# Supplementary Note: Sequential Substitutions in a Nanobody Against a DUF6508 Domain-Containing Protein

The target was a DUF6508 domain-containing protein from *Acetoanaerobium*, and the binder was a nanobody; each chain is numbered sequentially as shown.

Target sequence: MNNKDKKQLLINLHVPNTEYKHEVFYKALQEMDDLIGDYSKYFIDMDVDKALELTATANYELCCALLTLTLREDYWSEGSFEERYKAGQIMDIVNRMIELLE

Starting nanobody sequence: DVQLQASGGGSVQAGGSLRLSCVASQNISSFVFMGWYRQVPGSQRERVALIYRSGTTYAGSVEGRFTISRDNAKNSIYLQMNNLKPEDSAVYYCRADTLDSYWGQGTQVTVSS

A model of the two together, with the target as the first chain:
Amino acid sequence: MNNKDKKQLLINLHVPNTEYKHEVFYKALQEMDDLIGDYSKYFIDMDVDKALELTATANYELCCALLTLTLREDYWSEGSFEERYKAGQIMDIVNRMIELLE
Amino acid sequence: DVQLQASGGGSVQAGGSLRLSCVASQNISSFVFMGWYRQVPGSQRERVALIYRSGTTYAGSVEGRFTISRDNAKNSIYLQMNNLKPEDSAVYYCRADTLDSYWGQGTQVTVSS
């Protein structure tokens, strides 16, 4: 998938009538081939809250790892993805990714 | 095609203020985001402030001192720069994105000690 197609998918996550869903963000990352299976290597000795502080200065690959981390967190801490989305933390990552896709 | 016209740069003493303006040639409500970048000779452009439909983000070095705002009726964004420091000296560029990225010409900001 080229950068414009990725950018369009990320922009579509802002659609006013689109409710956030773990499945919607997971599918988007999967379609872009940007799921980072070994995401944990980016966050050695870091909890999720500390990792998310990296968002503002992250490069594209780190953003993909951050999103994967938050999606994975929900598997063993059910509801965490929804809480982070409501806090604006998920869309902060998405917006950083859009910024990086010129 | 989108055209962006940046203005409001100038010279100021440290601790002073400036306000940058950027006018777009079309309705800015259709953009994903707009914002400001800055560049010193020999360096890459760096993000200063971005404004999305849902919020704003700032570089850590300017947070608390700079404020980005938007006026949809005037197709404009603004950067209020307070407590300016010599390290804020740069050419400031306006950016606006759809699926494509559009850049304005720069406006020079010079902050003297």

All structures and binding outcomes described here were computed; none was measured.

## Y52H and D97F

The first candidate carried two substitutions in the starting nanobody. Y52, in CDR2, packed on target N95 and hydrogen-bonded to its backbone. D97, in CDR3, formed a salt bridge with target K7. Incorporating Y52H and D97F was predicted to reduce affinity sharply, so the starting sequence remained the working design. The complex could not be placed reliably, leaving no new contacts to interpret. One likely factor is that phenylalanine has no negative charge to offer K7, though the pair cannot be separated here.

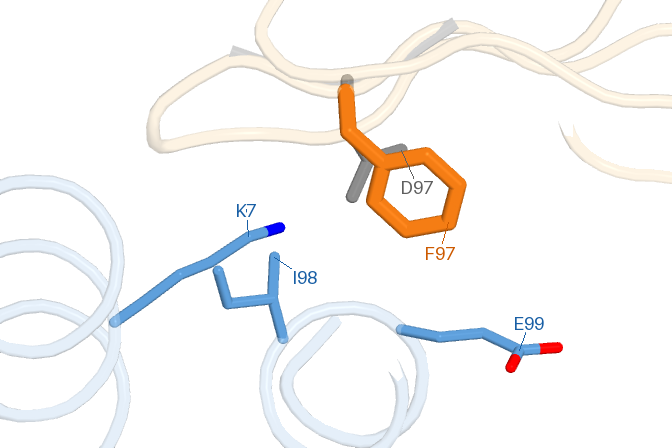
Close-up of D97F laid onto the earlier pose, with the old side chain in gray, the new one in orange and target residues K7, I98 and E99 in blue. The close-ups each come from a single predicted structure, whose polar contacts are dashed; some don't hold up in repeat predictions, and the text doesn't count them.

## Y52R and L99F

This candidate changed Y52 again, together with L99 in CDR3, whose side chain packed on target K7 and Q8. The affinity of the Y52R and L99F variant, set against the working design, was predicted to come out far behind, and neither substitution was kept. No trustworthy pose was obtained. Arginine replaces an aromatic ring with a flexible, charged chain, which may have suited the N95 contact poorly; the contribution of L99F remained unresolved.

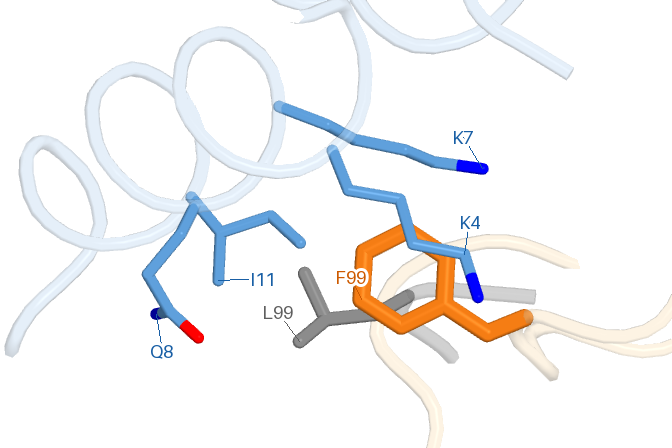
Close-up of L99F laid onto the earlier pose, with target residues K4, K7, Q8 and I11.

## L50I, D100H and S101P

Three substitutions were combined. L50, in CDR2, packed on target E99. D100, in CDR3, formed a salt bridge with target K4, and neighboring S101 made only slight contact with target K7 and E102. As long as L50I, D100H and S101P were included, the binder was predicted to underperform the working design by a wide margin, and the design stayed unchanged. The model gave no dependable placement. Loss of the aspartate's full negative charge opposite K4 is a plausible contributor, but the other two changes could also have mattered.

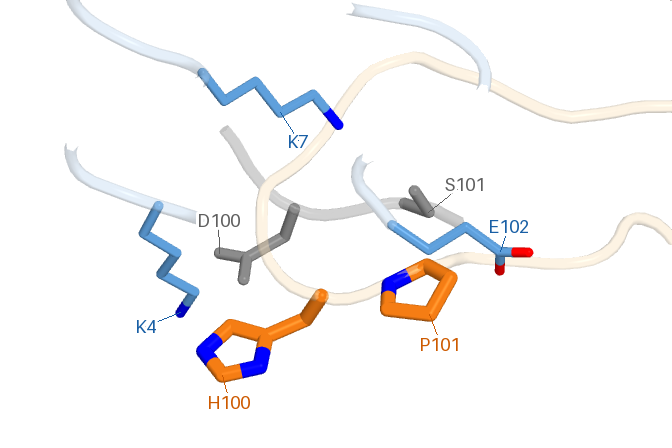
Close-up of D100H and S101P laid onto the earlier pose, with target residues K4, K7 and E102.

## R53S

A single substitution was made in CDR2, where R53 had no steady contact with the target. Incorporating R53S was predicted to boost affinity, and the serine was carried forward into the working design. S53 made no steady target contact either, and the packing of binder R95 on target E102 was lost. The contacts therefore do not explain the gain.

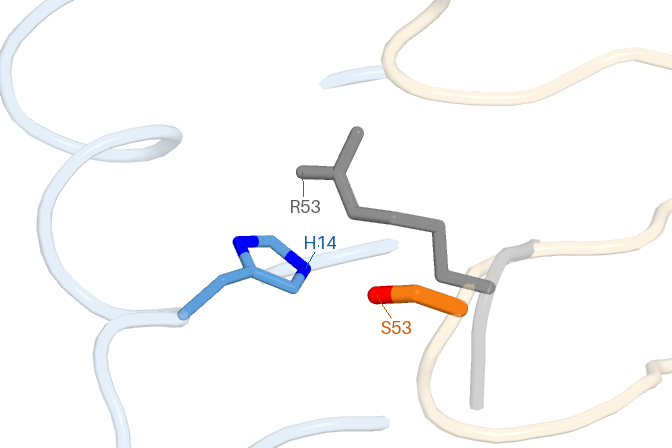
Close-up of R53S, with target residue H14.

## L50I, R95L and D97Y

L50 still packed on target E99, and D97 still paired with K7. R95, in CDR3, hydrogen-bonded to the backbone of target E99 while sitting near the like-charged K7. The affinity of the L50I, R95L and D97Y variant, set against the working design, was predicted to come out far behind, so all three were dropped. No reliable pose emerged. R95L removes a like charge near K7, but also the side chain that bonded to E99, while D97Y removes the charge that paired with K7. These losses may have contributed, in unknown proportion.

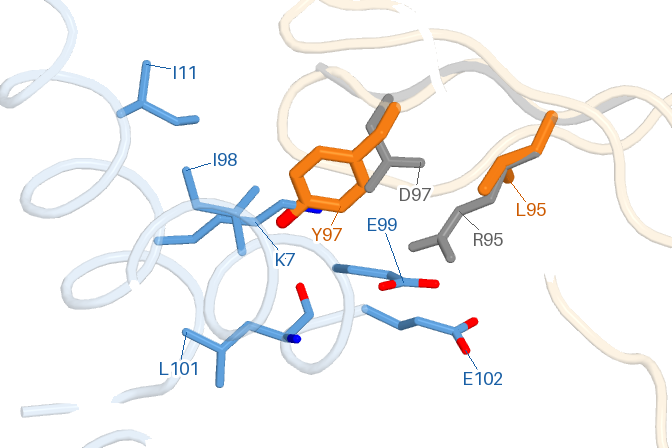
Close-up of R95L and D97Y laid onto the earlier pose, with target residues K7, I11, I98, E99, L101 and E102.

## Y52N, T56A and D97E

This candidate altered Y52, which contacted target N95; T56, a CDR2 residue without steady target contact; and D97, the partner of target K7. As long as Y52N, T56A and D97E were included, the binder was predicted to fall far short of the working design, which was retained. E97 kept the salt bridge with K7 and also packed on target I98, and R95 regained packing on E102. However, N52 had only marginal contact with N95, L50 lost its packing on E99, and L99 lost its packing on K7. Replacing the tyrosine ring with a small polar side chain probably weakened the CDR2 contact, although the three effects were not isolated.

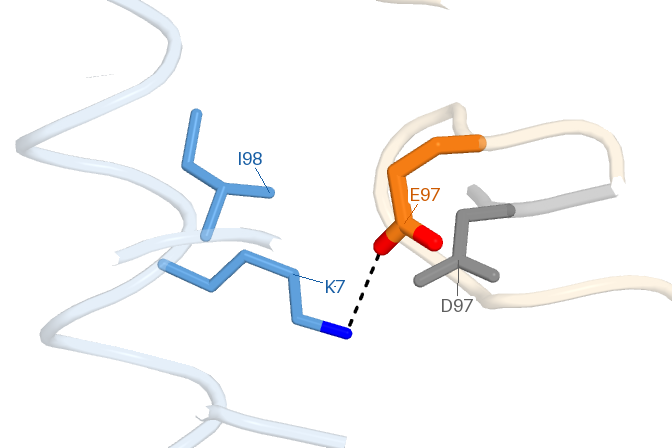
Close-up of D97E, with target residues K7 and I98.

## R95Y, T98L and L99Q

Three CDR3 positions changed together. R95 hydrogen-bonded to the backbone of target E99, T98 lightly touched target K7 and I11, and L99 packed on target K4, K7 and Q8. Incorporating R95Y, T98L and L99Q was predicted to reduce affinity greatly, and the working design stood. The new side chains could not be placed with confidence. Glutamine is more polar than leucine and may have packed less favorably, but the combination prevents a firm assignment.

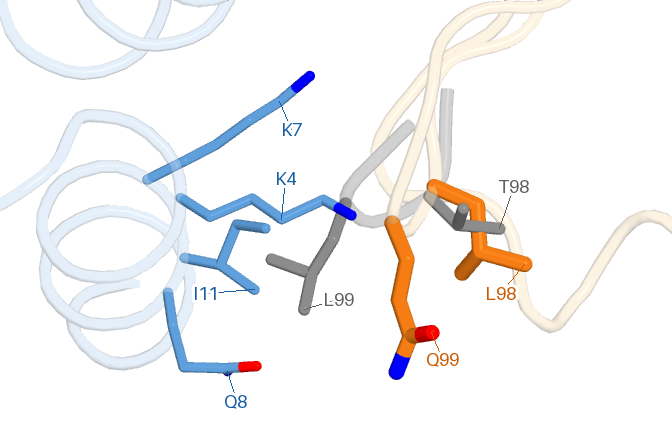
Close-up of T98L and L99Q laid onto the earlier pose, with target residues K4, K7, Q8 and I11.

## F33L, S54G and T98G

F33, in CDR1, packed on target I98 and E99. S54, in CDR2, touched target N95 only lightly, as T98 did K7 and I11. The affinity of the F33L, S54G and T98G variant, set against the working design, was predicted to come out ahead, and all three substitutions were carried forward. L33 packed on target N95 and I98, G54 had no steady contact, and G98 retained only light contact. Elsewhere, V32 gained packing on H14, Y52 moved its packing from N95 to M91 and lost its hydrogen bond, T57 gained a hydrogen bond to D92, and L50 lost its packing on E99. Glycine's flexibility may have helped CDR2 adjust, but this candidate alone could not assign the gain.

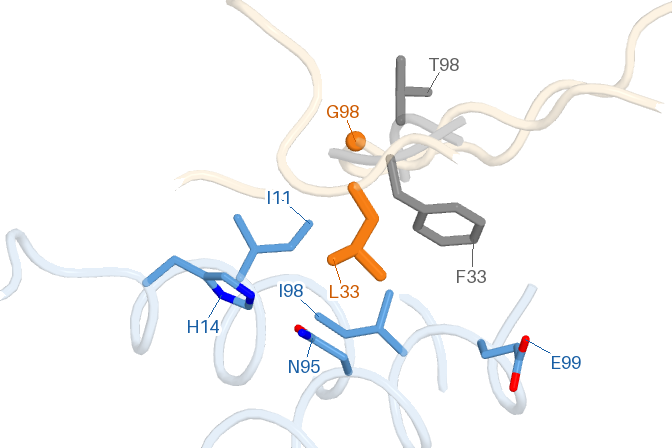
Close-up of F33L and T98G, with target residues I11, H14, N95, I98 and E99.

## L33F and G98T

Both substitutions restored earlier residues while leaving G54 in place. L33 packed on target N95 and I98, and G98 lightly touched K7 and I11. As long as L33F and G98T were included, the binder was predicted to outbind the working design, and both were adopted. F33 packed on N95, I98 and E99; T98 still made only light contact. L99 regained packing on K7, while D97 lost packing on I98. The larger aromatic side chain at position 33 offers a reasonable explanation, though T98 changed with it. The new working design differed from the one before F33L, S54G and T98G only by S54G, which implies a predicted benefit from that glycine.

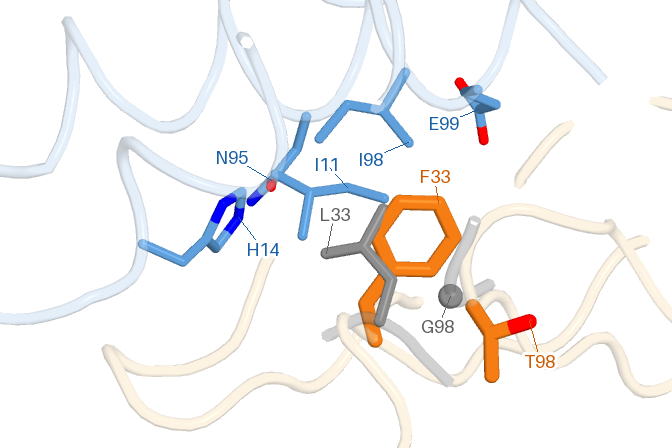
Close-up of L33F and G98T, with target residues I11, H14, N95, I98 and E99.

## D97M

This candidate tested D97 alone, at the salt bridge with target K7. Incorporating D97M was predicted to reduce affinity severely, so the aspartate was retained. No confident placement was available for M97. Methionine is uncharged and cannot replace the ionic pairing with K7, which probably accounts for at least part of the loss.

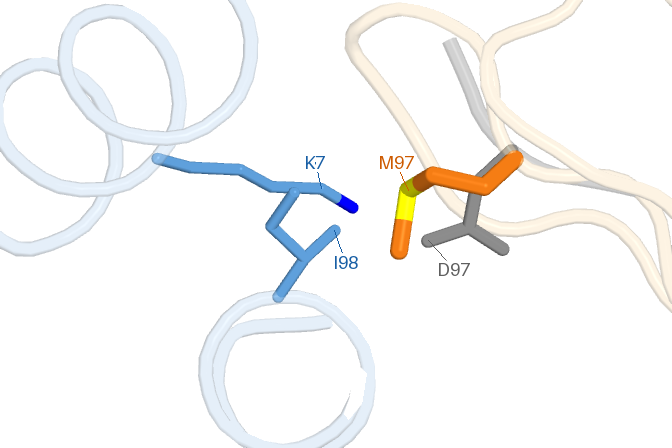
Close-up of D97M laid onto the earlier pose, with target residues K7 and I98.

## Y52F and T57V

Two CDR2 residues were changed: Y52, which packed on target M91, and T57, which hydrogen-bonded to target D92. The affinity of the Y52F and T57V variant, set against the working design, was predicted to come out far behind, and both original residues were kept. F52 made only faint contact with M91 and N95, and V57 merely grazed D92, although binder R47 gained a salt bridge with D92. Valine cannot supply threonine's side-chain hydrogen bond, a likely but not isolated cost.

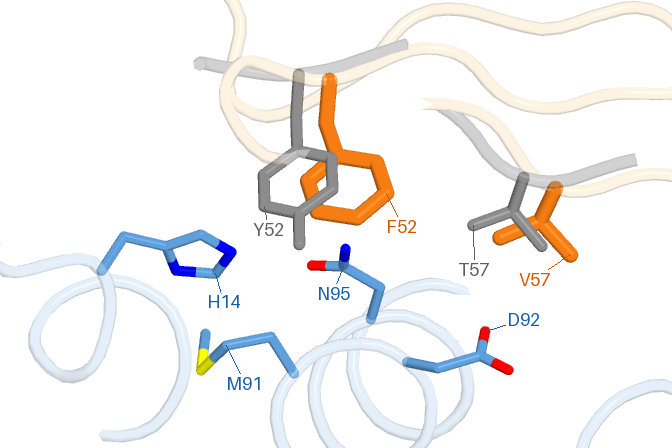
Close-up of Y52F and T57V, with target residues H14, M91, D92 and N95.

## D100L and S101A

D100 formed a salt bridge with target K4. S101 now hydrogen-bonded to target K7 and packed on E102. As long as D100L and S101A were included, the binder was predicted to underperform the working design substantially, and neither was adopted. The resulting pose was too uncertain to describe contacts. Both replacements are nonpolar, so lost charge and hydrogen bonding may have acted together.

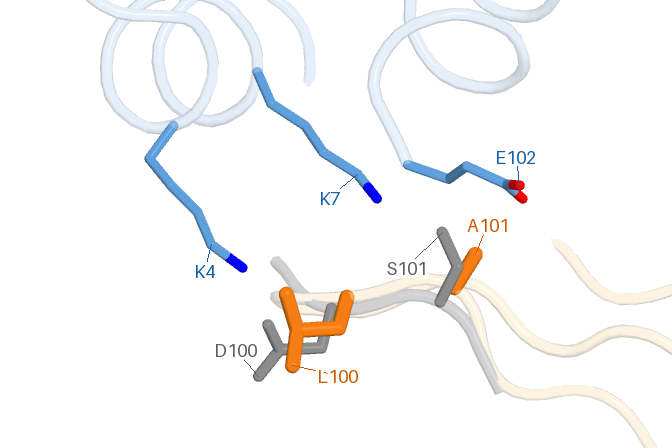
Close-up of D100L and S101A laid onto the earlier pose, with target residues K4, K7 and E102.

## D100V

Here D100, the salt-bridge partner of target K4, was changed alone. Incorporating D100V was predicted to reduce affinity by a large amount, and the working design was left as it was. V100 had no reliable modelled position. Because valine carries no charge, loss of the pairing with K4 is the simplest inference.

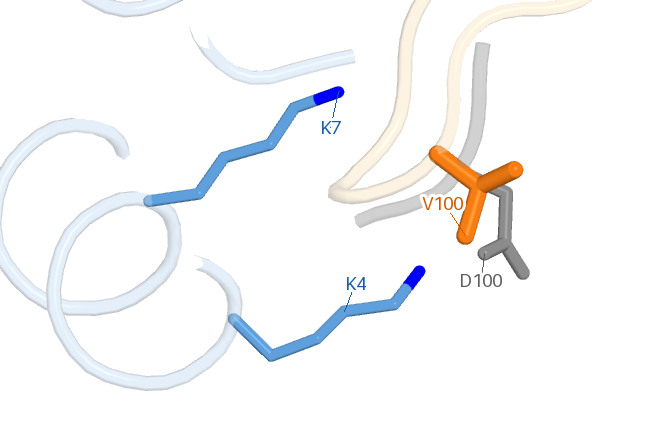
Close-up of D100V laid onto the earlier pose, with target residues K4 and K7.

## T57S, T98I and D100G

This candidate changed T57, hydrogen-bonded to target D92; T98, in light contact with K7 and I11; and D100, paired with K4. The affinity of the T57S, T98I and D100G variant, set against the working design, was predicted to come out far behind, and the three were discarded. No dependable pose was recovered. Glycine has no side chain with which to pair with K4, a probable contributor; the effects of T57S and T98I remained unknown.

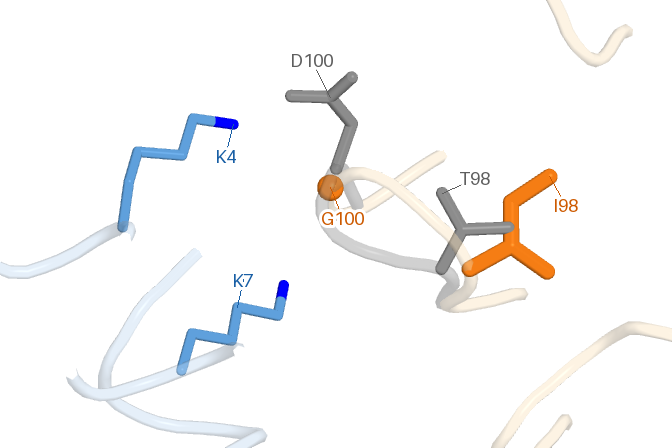
Close-up of T98I and D100G laid onto the earlier pose, with target residues K4 and K7.

## V32D and S101R

V32, in CDR1, packed on target I11 and H14, while S101 contacted K7 and E102. As long as V32D and S101R were included, the binder was predicted to perform far worse than the working design, which was preserved. The complex was not confidently placed. V32D puts a charge where a nonpolar side chain met I11, and S101R introduces a positive charge near K7; either could have been harmful.

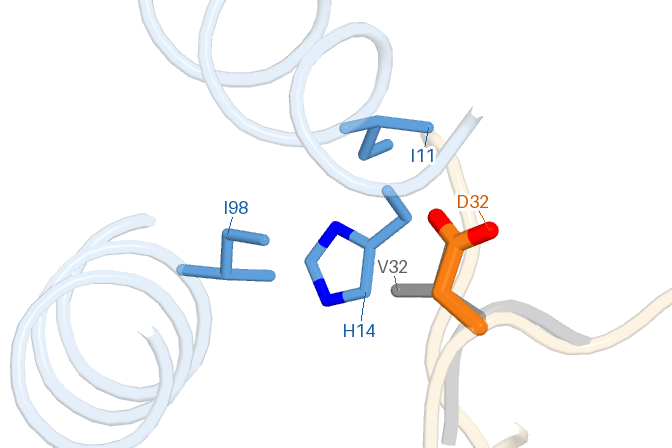
Close-up of V32D laid onto the earlier pose, with target residues I11, H14 and I98.

## L99Y

L99 was changed alone. Its side chain packed on target K4, K7 and Q8, and its backbone hydrogen-bonded to K7. Incorporating L99Y was predicted to reduce affinity markedly, so leucine remained. Y99 could not be placed with confidence. The bulkier aromatic side chain may not have fitted the space occupied by leucine.

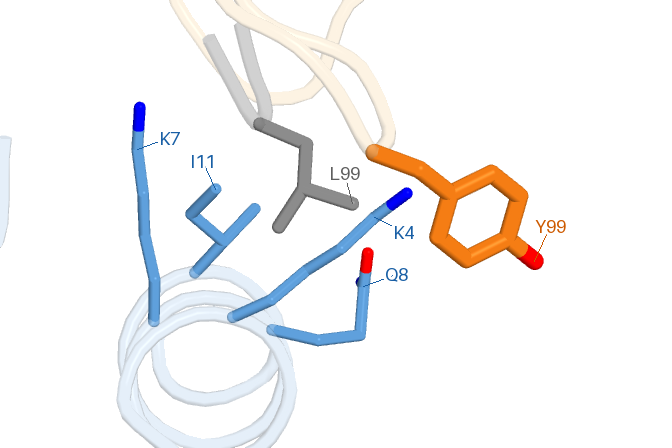
Close-up of L99Y, with target residues K4, K7, Q8 and I11.

## Y52H

This candidate isolated Y52H in the working design, where Y52 packed on target M91. The affinity of the Y52H variant, set against the working design, was predicted to come out far behind, and the tyrosine was retained. H52 made only weak contact with N95. The hydrogen bond from T57 to D92 and the packing of S101 on E102 were also lost. Histidine's smaller, more polar ring probably suited M91 less well.

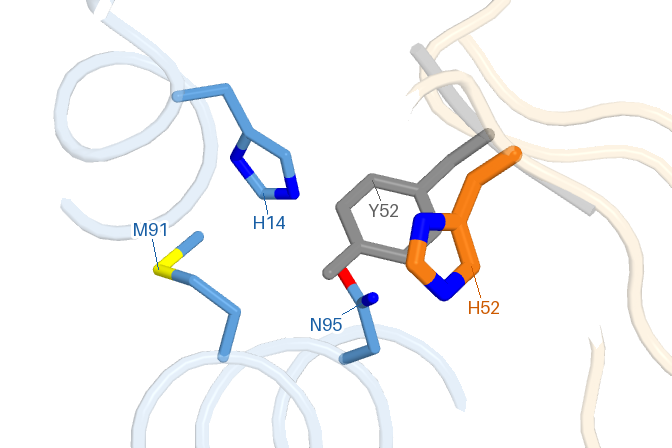
Close-up of Y52H, with target residues H14, M91 and N95.

## Final design

The overall best was the working design carrying R53S and S54G, predicted to bind far more strongly than the starting nanobody.

Final nanobody sequence: DVQLQASGGGSVQAGGSLRLSCVASQNISSFVFMGWYRQVPGSQRERVALIYSGGTTYAGSVEGRFTISRDNAKNSIYLQMNNLKPEDSAVYYCRADTLDSYWGQGTQVTVSS

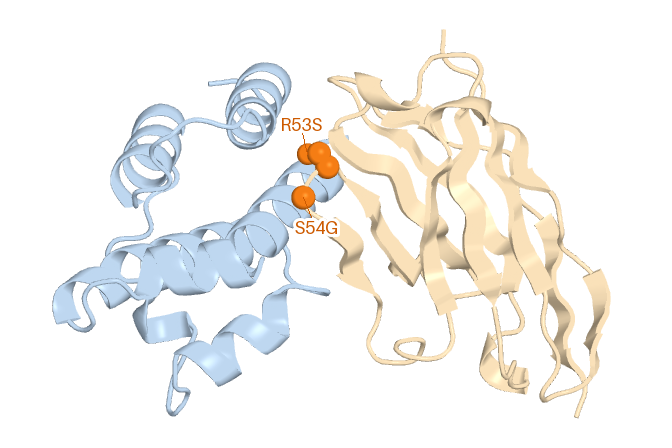
The whole final complex, with the target in pale blue, the binder in pale orange and side chains that differ from the start shown as orange spheres.

## What this target wants from a binder

The predictions favor a binder that matches the target's charges around a nonpolar core. In CDR3, acidic side chains belong opposite target K4 and K7. D100V and D97M, each tested alone, support keeping D100 and D97; glutamate at 97 preserved the K7 salt bridge but was tested only in a losing combination. Between them, L99 favors leucine: tyrosine failed alone, and phenylalanine and glutamine failed in combinations. R95 and S101 add polar contacts near E99, K7 and E102, but their replacements were never isolated.

In CDR1, a nonpolar V32 suits I11 and H14, and an aromatic F33 covers N95, I98 and E99, although leucine at 33 was tolerated in one improved combination. In CDR2, Y52 is the clearest requirement: histidine failed alone, and arginine, asparagine and phenylalanine failed alongside other changes. T57 is best kept for its hydrogen bond to D92, with less certainty. Small residues at 53 and 54 were favored despite making no steady contact, for reasons the contacts do not reveal. Framework residues Y37, R47 and W103 also supply polar contacts to E99 or E102, but were not varied.

The main changes to avoid are removing the acidic charges facing K4 and K7, replacing Y52, and exchanging L99 for a larger aromatic residue.